# Design review: a minibinder for a cyanobacterial low-complexity protein

The target is a low-complexity protein from Cyanophyceae, or possibly one domain of it. Its binding site is a surface of loops mixing aromatic, polar and charged side chains.

Target sequence: MNAEELLQRYAAGERDFTGVKLARVRLLDVNLSRAIFREADLSNASLDWTNLSYADLSYASLKGARLGEAALTGANLEGADLSGVVCGQTGFFDANLSHANLRRAILTETSFDDANLSHADLREASYFSINRCKGATFNETIMPDGSIRNDAV

Starting binder, 72 residues: SKEIAFQAIFEMKKIVKRHDPGESIELIREFLDLFPLDEIKFMLAIFQKHINLFGLNDEQKDIILNVLKEKV

Structure prediction before any mutation:
Amino acid sequence: MNAEELLQRYAAGERDFTGVKLARVRLLDVNLSRAIFREADLSNASLDWTNLSYADLSYASLKGARLGEAALTGANLEGADLSGVVCGQTGFFDANLSHANLRRAILTETSFDDANLSHADLREASYFSINRCKGATFNETIMPDGSIRNDAV
Amino acid sequence: SKEIAFQAIFEMKKIVKRHDPGESIELIREFLDLFPLDEIKFMLAIFQKHINLFGLNDEQKDIILNVLKEKV
Repeated sequence: MNAEELLQRYAAGERDFTGVKLARVRLLDVNLSRAIFREADLSNASLDWTNLSYADLSYASLKGARLGEAALTGANLEGADLSGVVCGQTGFFDANLSHANLRRAILTETSFDDANLSHADLREASYFSINRCKGATFNETIMPDGSIRNDAV
Repeated sequence: SKEIAFQAIFEMKKIVKRHDPGESIELIREFLDLFPLDEIKFMLAIFQKHINLFGLNDEQKDIILNVLKEKV
């Protein structure tokens, strides 16, 4: 599947893209809110300015994806591979990031307010700021320095 | 709903980043006319709660905040 086909099907009302192969896809400034990308391959995708609010990205690969200025409010990212993602001013407000792999993510000015980070792995993430995690849940969360955190902010 | 509020804030963010201040004010006014008062009040509450986290400079924050306050 390519970007054009995805967007045509989404515009036609389709929401279930479970397991689709979209590695390296370029999806700048598009609306994919509430789309179901369970177990999808979005590795190395360009998703800058993309609205993924309330999408189901559980167990998807976003390894190395670009998410600059993207909105992931309320997204389900449980068990997703976000290793090496490049964020900038990206919003994970209310997102479920439980069990997500965020190792080596670049999290410049990225918000996790009210997000669930239980069992998330942030080892070696850059620019992670606790001041951008108000109301977030930490339960057995591996912090960028490798320490374990167990509290709400 | 929280989903509608965050989507609306995301659209207003696009407007202020892509238009000059005068155009942004008018476009946001027109955009907000699509929403009932209760939803605009909820947008204002969410915007204020997270105001420093949407990647906006002070002028852009003021534009959105002032038009939201104008509508309530």

The site includes the target's aromatic W49, Y54 and F93, acidic D29, E69, D94, D113 and D114, and basic R34 and R132. The binder meets it with helix 1, helix 3 and the loop after helix 3.

None of these binders has been made or tested; all structures and binding effects are predictions. Each round alters the parent, the best design so far, and its replacements carry forward only if they improve on it. Replacements always refer to the binder.

## Round 1: Q7N

Q7, on helix 1, only grazes target S33. For the Q7N variant, predicted affinity rises relative to the starting design. N7 forms a hydrogen bond with target N51, suggesting that the shorter side chain places its amide better. This variant becomes the parent.

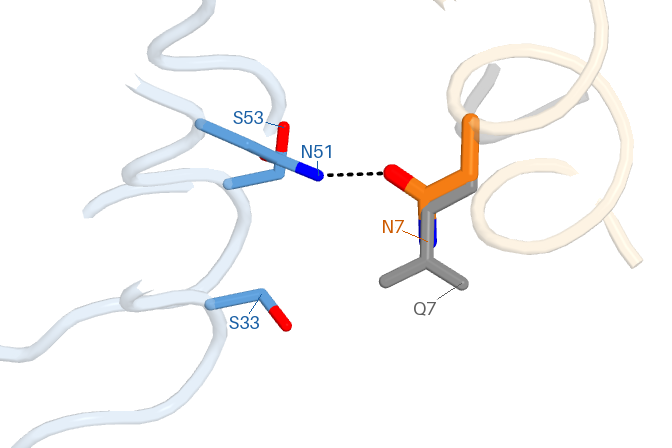
Q7N beside target S33, N51 and S53, with the old side chain gray, the new one orange and target residues blue. In every panel, a dashed line is a polar contact in that particular model; a bond that most other predictions lack is treated as absent in the text.

## Round 2: F10H, I25T and L53Q

F10, on helix 1, rests against target W49, N51 and A71, while I25, on helix 2, has no steady target contact. Loop residue L53 lies against target F93, S111, D113 and R132, with a backbone hydrogen bond to S111. Adding F10H, I25T and L53Q is predicted to make binding much tighter, and all three carry forward.

H10 touches W49 and A71 and hydrogen-bonds to the W49 backbone; T25 stays off the interface. Q53 keeps the leucine's neighbors and hydrogen-bonds to target R132 and the N131 backbone. A polar residue may suit this largely polar patch better than leucine, but the round isolates no single replacement.

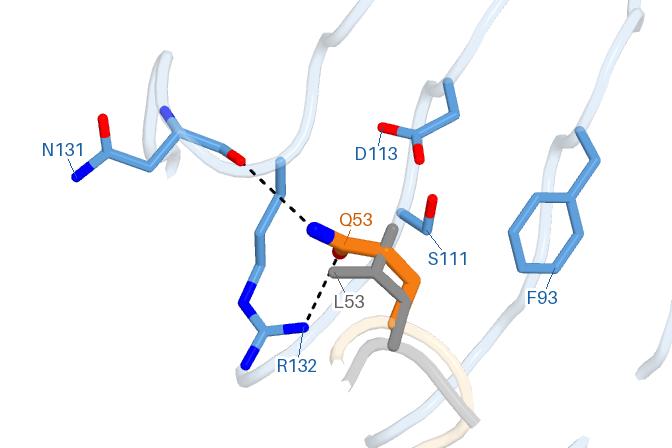
L53Q among target F93, S111, D113, N131 and R132.

## Round 3: E23K, F31L, L37K and Q48K

E23 and F31 on helix 2, and L37 and Q48 on helix 3, make no lasting contact with the target. Together, the replacements are a predicted gain for binding and join the parent. The new residues also sit outside the interface, so contacts do not explain the result. Their added positive charge may complement the acidic site.

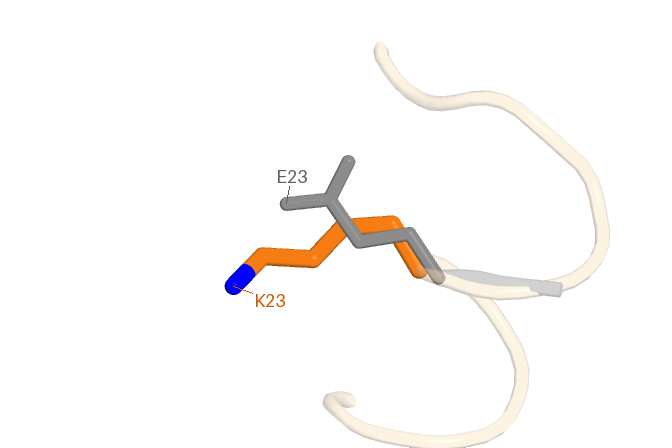
E23K, with no target residue near enough to draw.

## Round 4: Q53A

Q53 lies against target F93, S111, D113 and R132, hydrogen-bonding to R132 and the N131 backbone. For the Q53A variant, predicted affinity stays about level, and the parent keeps Q53. Alanine retains only the F93 contact, which suggests that the glutamine's hydrogen bonds add little net benefit, perhaps because they displace similar bonds to water.

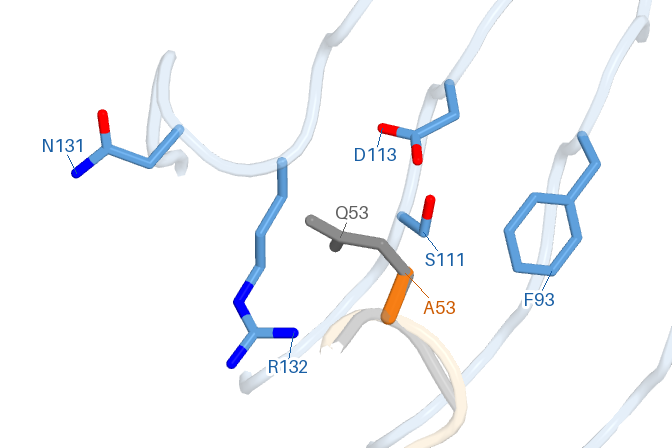
Q53A with target F93, S111, D113, N131 and R132.

## Round 5: K2I, K17V and R18V

On helix 1, K2, K17 and R18 form salt bridges with target D94, E69 and D29, respectively. K17 also leans on target W49 and hydrogen-bonds to Q89. The replacements are expected to make binding much weaker and are dropped. The variant cannot be placed reliably on the target. Lost charge pairing is a plausible cause, though each position's share is unknown.

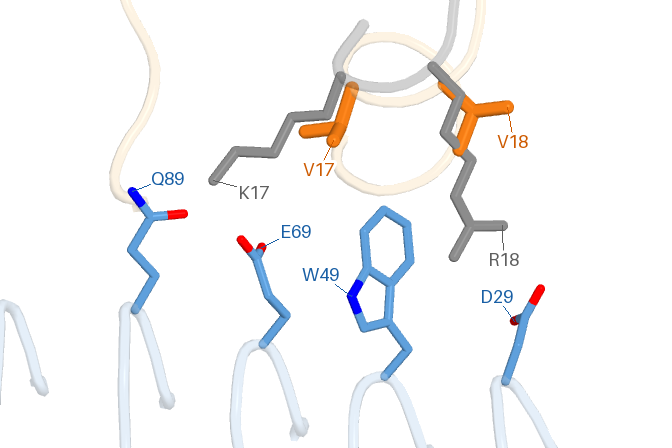
K17V and R18V with target D29, W49, E69 and Q89.

## Round 6: K2F

K2, near the start of helix 1, pairs with target D94. K2F is a large predicted loss for binding, so lysine stays. The phenylalanine merely brushes target Y54, apparently giving up the salt bridge without finding useful packing in return.

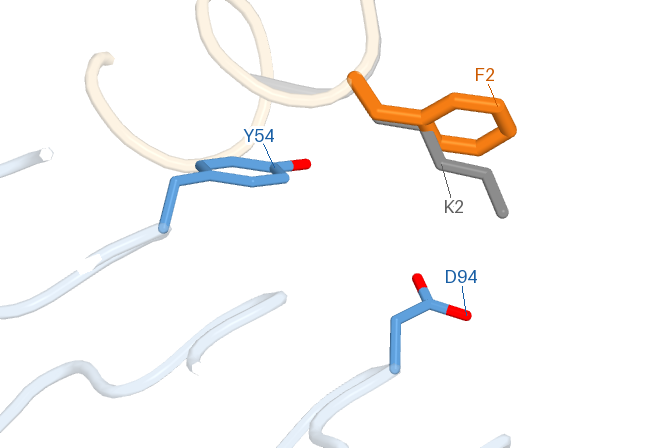
K2F near target Y54 and D94.

## Round 7: H10T

H10 sits against target W49, N51 and A71 and hydrogen-bonds to the W49 backbone. For the H10T variant, predicted affinity falls sharply, and the parent stands.

T10 scarcely reaches A71. Elsewhere, binder E3 gains a backbone hydrogen bond to target Y54, while binder N52 loses its backbone bond to target R132. Threonine is probably too small to cover the surface that a ring covers.

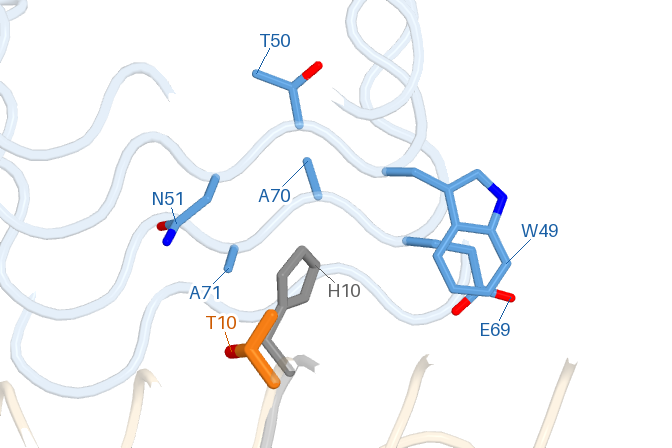
H10T with target W49, T50, N51, E69, A70 and A71.

## Round 8: F6Y

F6, on helix 1, rests on target T73 and F93. Adding F6Y is predicted to make binding weaker, so F6 remains. Tyrosine touches the same residues, leaving the loss unexplained by contacts. One possibility is that its hydroxyl is partly buried without a partner.

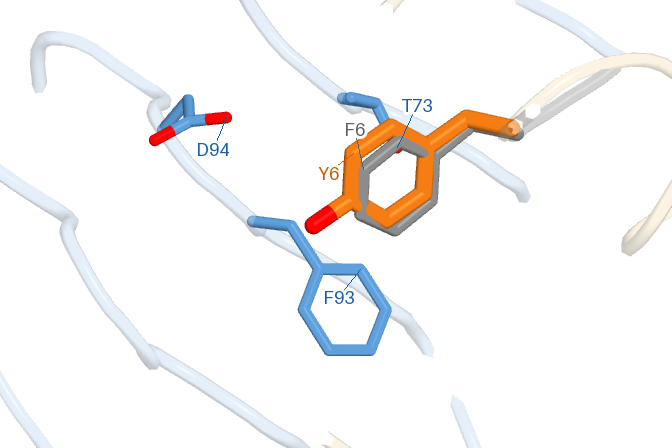
F6Y beside target T73, F93 and D94.

## Round 9: F6E, K49Y and Q53S

F6 contacts target T73 and F93, and K49, on helix 3, forms a salt bridge with target D114. Q53 occupies the patch around target D113 and R132. The combination is a large predicted loss and is set aside.

No dependable bound arrangement emerges. Because position 53 tolerates alanine, the likelier causes are a charge placed against target F93 and the removal of the D114 salt bridge, though neither is isolated.

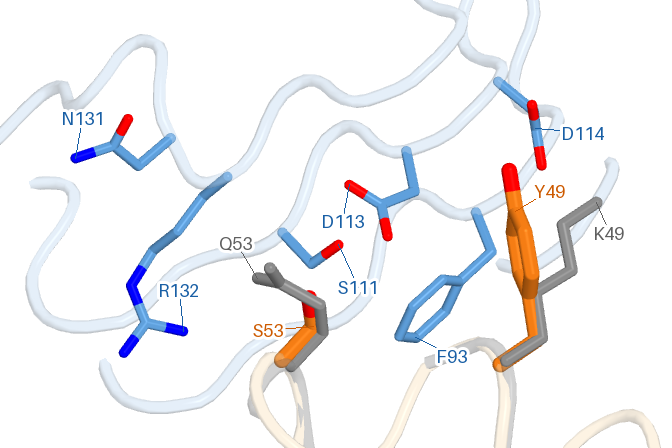
Q53S and K49Y, laid onto the parent's pose, with target F93, S111, D113, D114, N131 and R132.

## Round 10: R18N

R18, on helix 1, forms a salt bridge with target D29. For the R18N variant, computed affinity falls steeply, and arginine is retained. N18 has no steady target contact, and binder N52 loses its backbone bond to target R132. Asparagine seems to lack both the reach and the charge to engage D29.

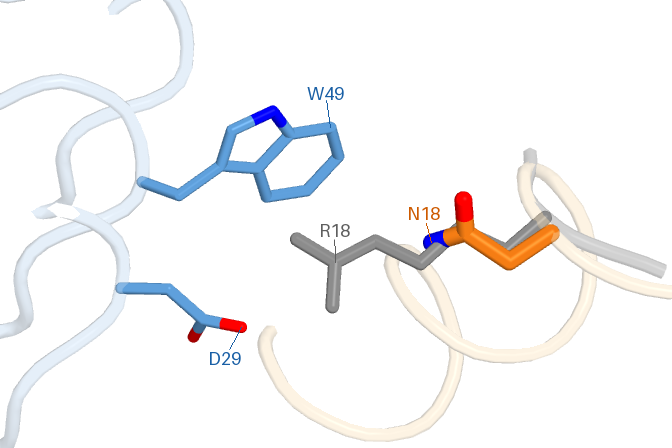
R18N near target D29 and W49.

## Round 11: H50F, Q53R and G55L

H50, on helix 3, touches target F93 and hydrogen-bonds to D113. In the loop, Q53 bonds to target N131 and R132, while G55 lightly contacts target Q89 and E109. These replacements are expected to weaken binding greatly and are not kept.

The variant's position on the target is uncertain. Phenylalanine cannot make the histidine's hydrogen bond, arginine may repel target R132, and leucine may strain the loop; any of these could contribute.

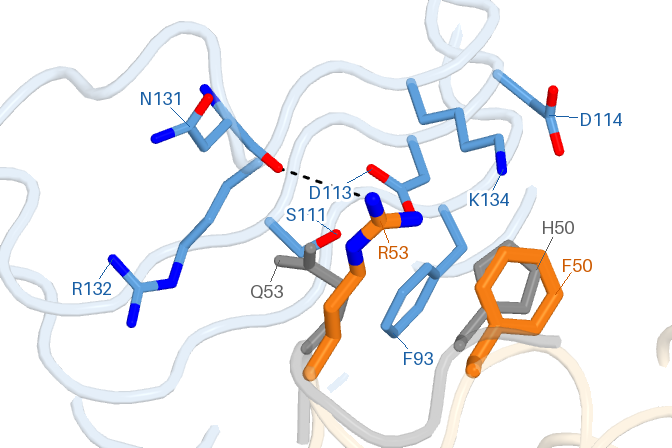
Q53R and H50F with target F93, S111, D113, D114, N131, R132 and K134.

## Round 12: E3L, F6M and K49R

E3, on helix 1, lies against target R34 and Y54 and forms a salt bridge with R34. F6 covers target T73 and F93, and K49 pairs with target D114. The set is a large computed loss for binding, leaving the parent unchanged.

L3 and M6 keep the same neighbors, but the R34 salt bridge disappears. R49 still pairs with D114 and adds a backbone hydrogen bond to target K134, while binder N52 loses its bond to target R132. The missing charge at position 3 is a reasonable suspect, as is the missing ring at position 6.

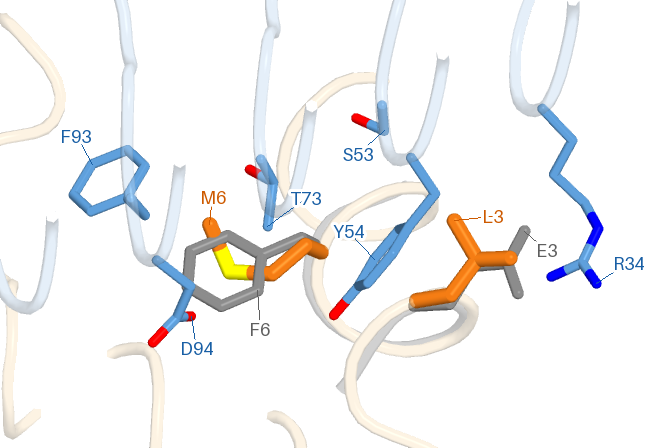
E3L and F6M with target R34, S53, Y54, T73, F93 and D94.

## Round 13: H10F, Q53N and G55S

H10 contacts target W49, N51 and A71, Q53 bonds to target N131 and R132, and G55 skims target Q89 and E109. For this variant, predicted affinity stays roughly level, so the parent holds.

F10 lies against target T50, N51 and A71. N53 hydrogen-bonds to target S111, D113 and N131, and S55 touches Q89 while bonding to R132 and the E109 backbone. Binder R18 gains contact with target W49, and binder N52 loses its bond to R132. The richer polar network brings no clear advantage, although opposing effects could be cancelling.

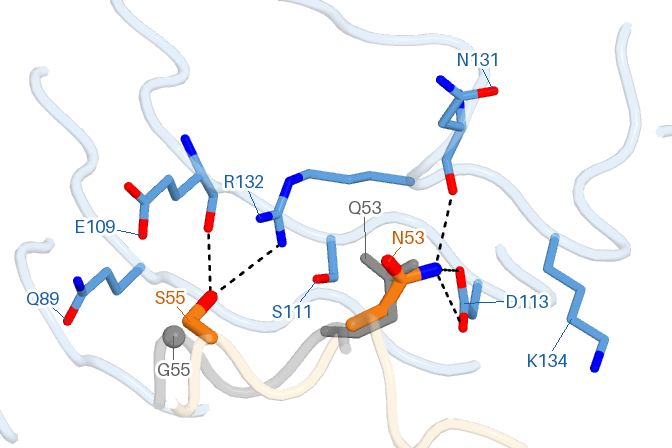
Q53N and G55S with target Q89, E109, S111, D113, N131, R132 and K134.

## Round 14: E3K

E3 pairs with target R34 and rests against Y54. Adding E3K is predicted to make binding far weaker, and glutamate stays. The modelled complex is too uncertain to assign contacts. Reversing the charge probably turns attraction to R34 into repulsion.

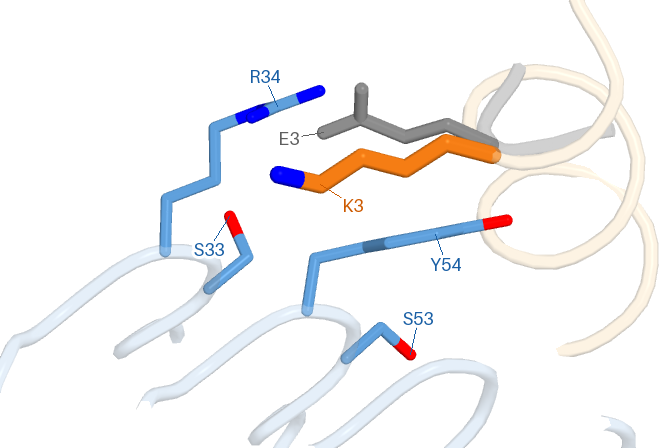
E3K, laid onto the parent's pose, with target S33, R34, S53 and Y54.

## Round 15: E3L, K17H, H50Y and N52Q

E3 pairs with target R34, K17 engages target W49, E69 and Q89, and H50 contacts target F93 and D113. Loop residue N52 makes a backbone hydrogen bond to target R132. Together the replacements are a large predicted loss and are discarded.

L3 and H17 keep their packing but lack salt bridges, Y50 hydrogen-bonds to target D114 instead of D113, and Q52 hardly meets R132. Binder K13 also loses its bonds to E69 and Q89. Weakened charge pairing along helix 1 may explain much of the decline.

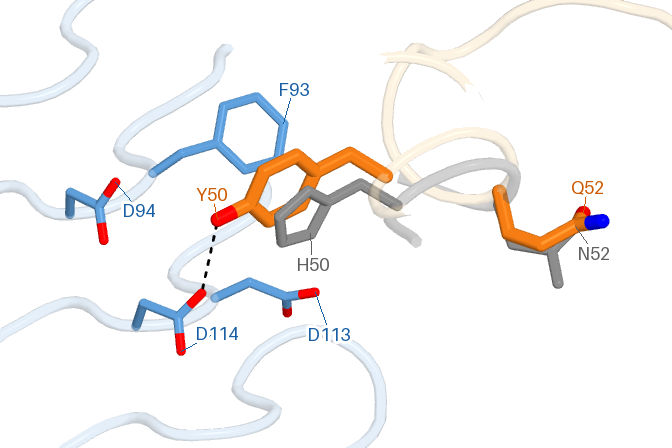
H50Y and N52Q with target F93, D94, D113 and D114.

## Round 16: E3V

E3 supplies both packing against target R34 and Y54 and a salt bridge to R34. For the E3V variant, predicted affinity falls far below that of the parent, which is retained. Valine preserves the packing but not the salt bridge, and binder N52 loses its bond to target R132. Read alongside the lysine and leucine variants, this suggests that position 3 needs its negative charge.

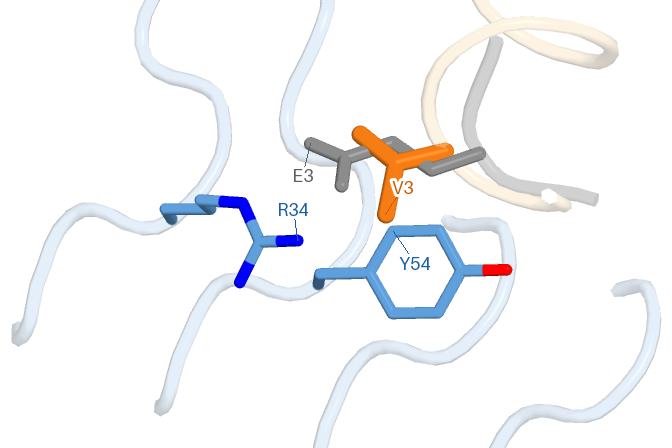
E3V beside target R34 and Y54.

## Round 17: K2N, N7W, K14R and F54L

On helix 1, K2 pairs with target D94, N7 bonds to target N51, and K14 pairs with target D29 while touching W49. Loop residue F54 rests on target F93. Adding these replacements is expected to make binding much weaker, and none is kept.

No trustworthy placement on the target results. Earlier single replacements make positions 2 and 7 plausible causes, but K14R and F54L cannot be judged separately.

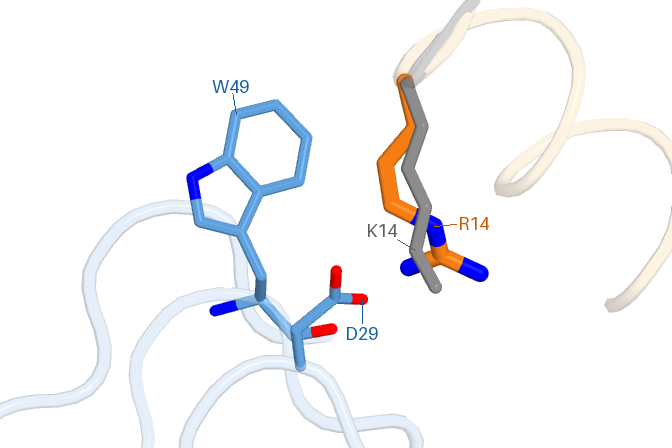
K14R, laid onto the parent's pose, with target D29 and W49.

## Round 18: H10F

H10 lies against target W49, N51 and A71, with a hydrogen bond to the W49 backbone. H10F alone is a predicted gain for binding and carries forward.

The restored phenylalanine gives up that bond but contacts target W49, T50, N51 and A71. Broad ring packing appears to matter more than the hydrogen bond, which also fits the threonine result. By inference, round 2 improves despite F10H, and the loop replacements in round 13 offset the benefit of H10F.

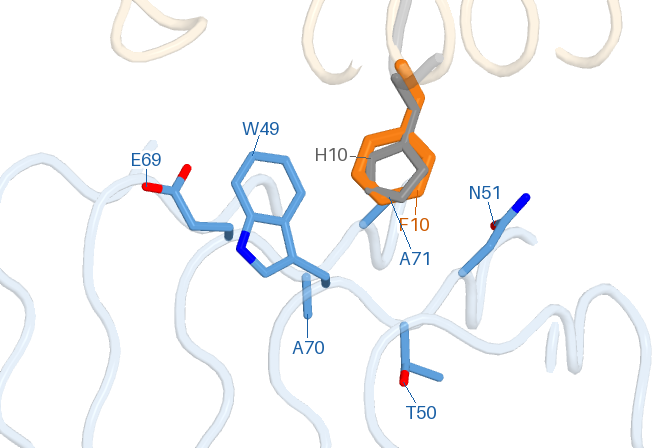
H10F with target W49, T50, N51, E69, A70 and A71.

## The resulting design

The round 18 variant is the best overall, with a confidently modelled interface and much stronger predicted binding than the start. It carries Q7N, E23K, I25T, F31L, L37K, Q48K and L53Q, with position 10 back at phenylalanine.

Final sequence: SKEIAFNAIFEMKKIVKRHDPGKSTELIRELLDLFPKDEIKFMLAIFKKHINQFGLNDEQKDIILNVLKEKV

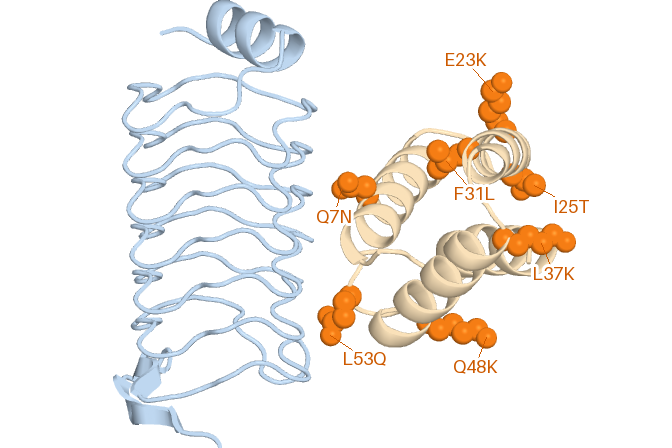
The final complex, with the target pale blue, the binder pale orange and side chains that differ from the start as orange spheres.

## What this target wants from a binder

The predictions favor a helix 1 that combines aromatic packing with matched charges. Phenylalanine is the best residue tried at position 6, against target T73 and F93, and at position 10, against target W49, T50, N51 and A71. Asparagine at position 7 suits target N51. Single replacements support long, positive side chains at positions 2 and 18, facing target D94 and D29, and an acidic one at position 3, facing target R34.

The favored design also pairs binder K13 and K17 with target E69, K14 with D29, and K49 with D114. Binder H50 and F54 flank target F93, with H50 bonding to D113. These assignments are less certain because none is varied alone. Position 53 tolerates either glutamine or alanine, and extra lysines outside the interface may help, though they are assessed only within a group.

The predictions argue against neutralizing positions 2, 3 or 18, reversing the charge at 3, adding a hydroxyl to the ring at 6, or shrinking the side chain at 10. They also give little reason to pursue extra hydrogen bonds at the expense of ring packing or salt bridges.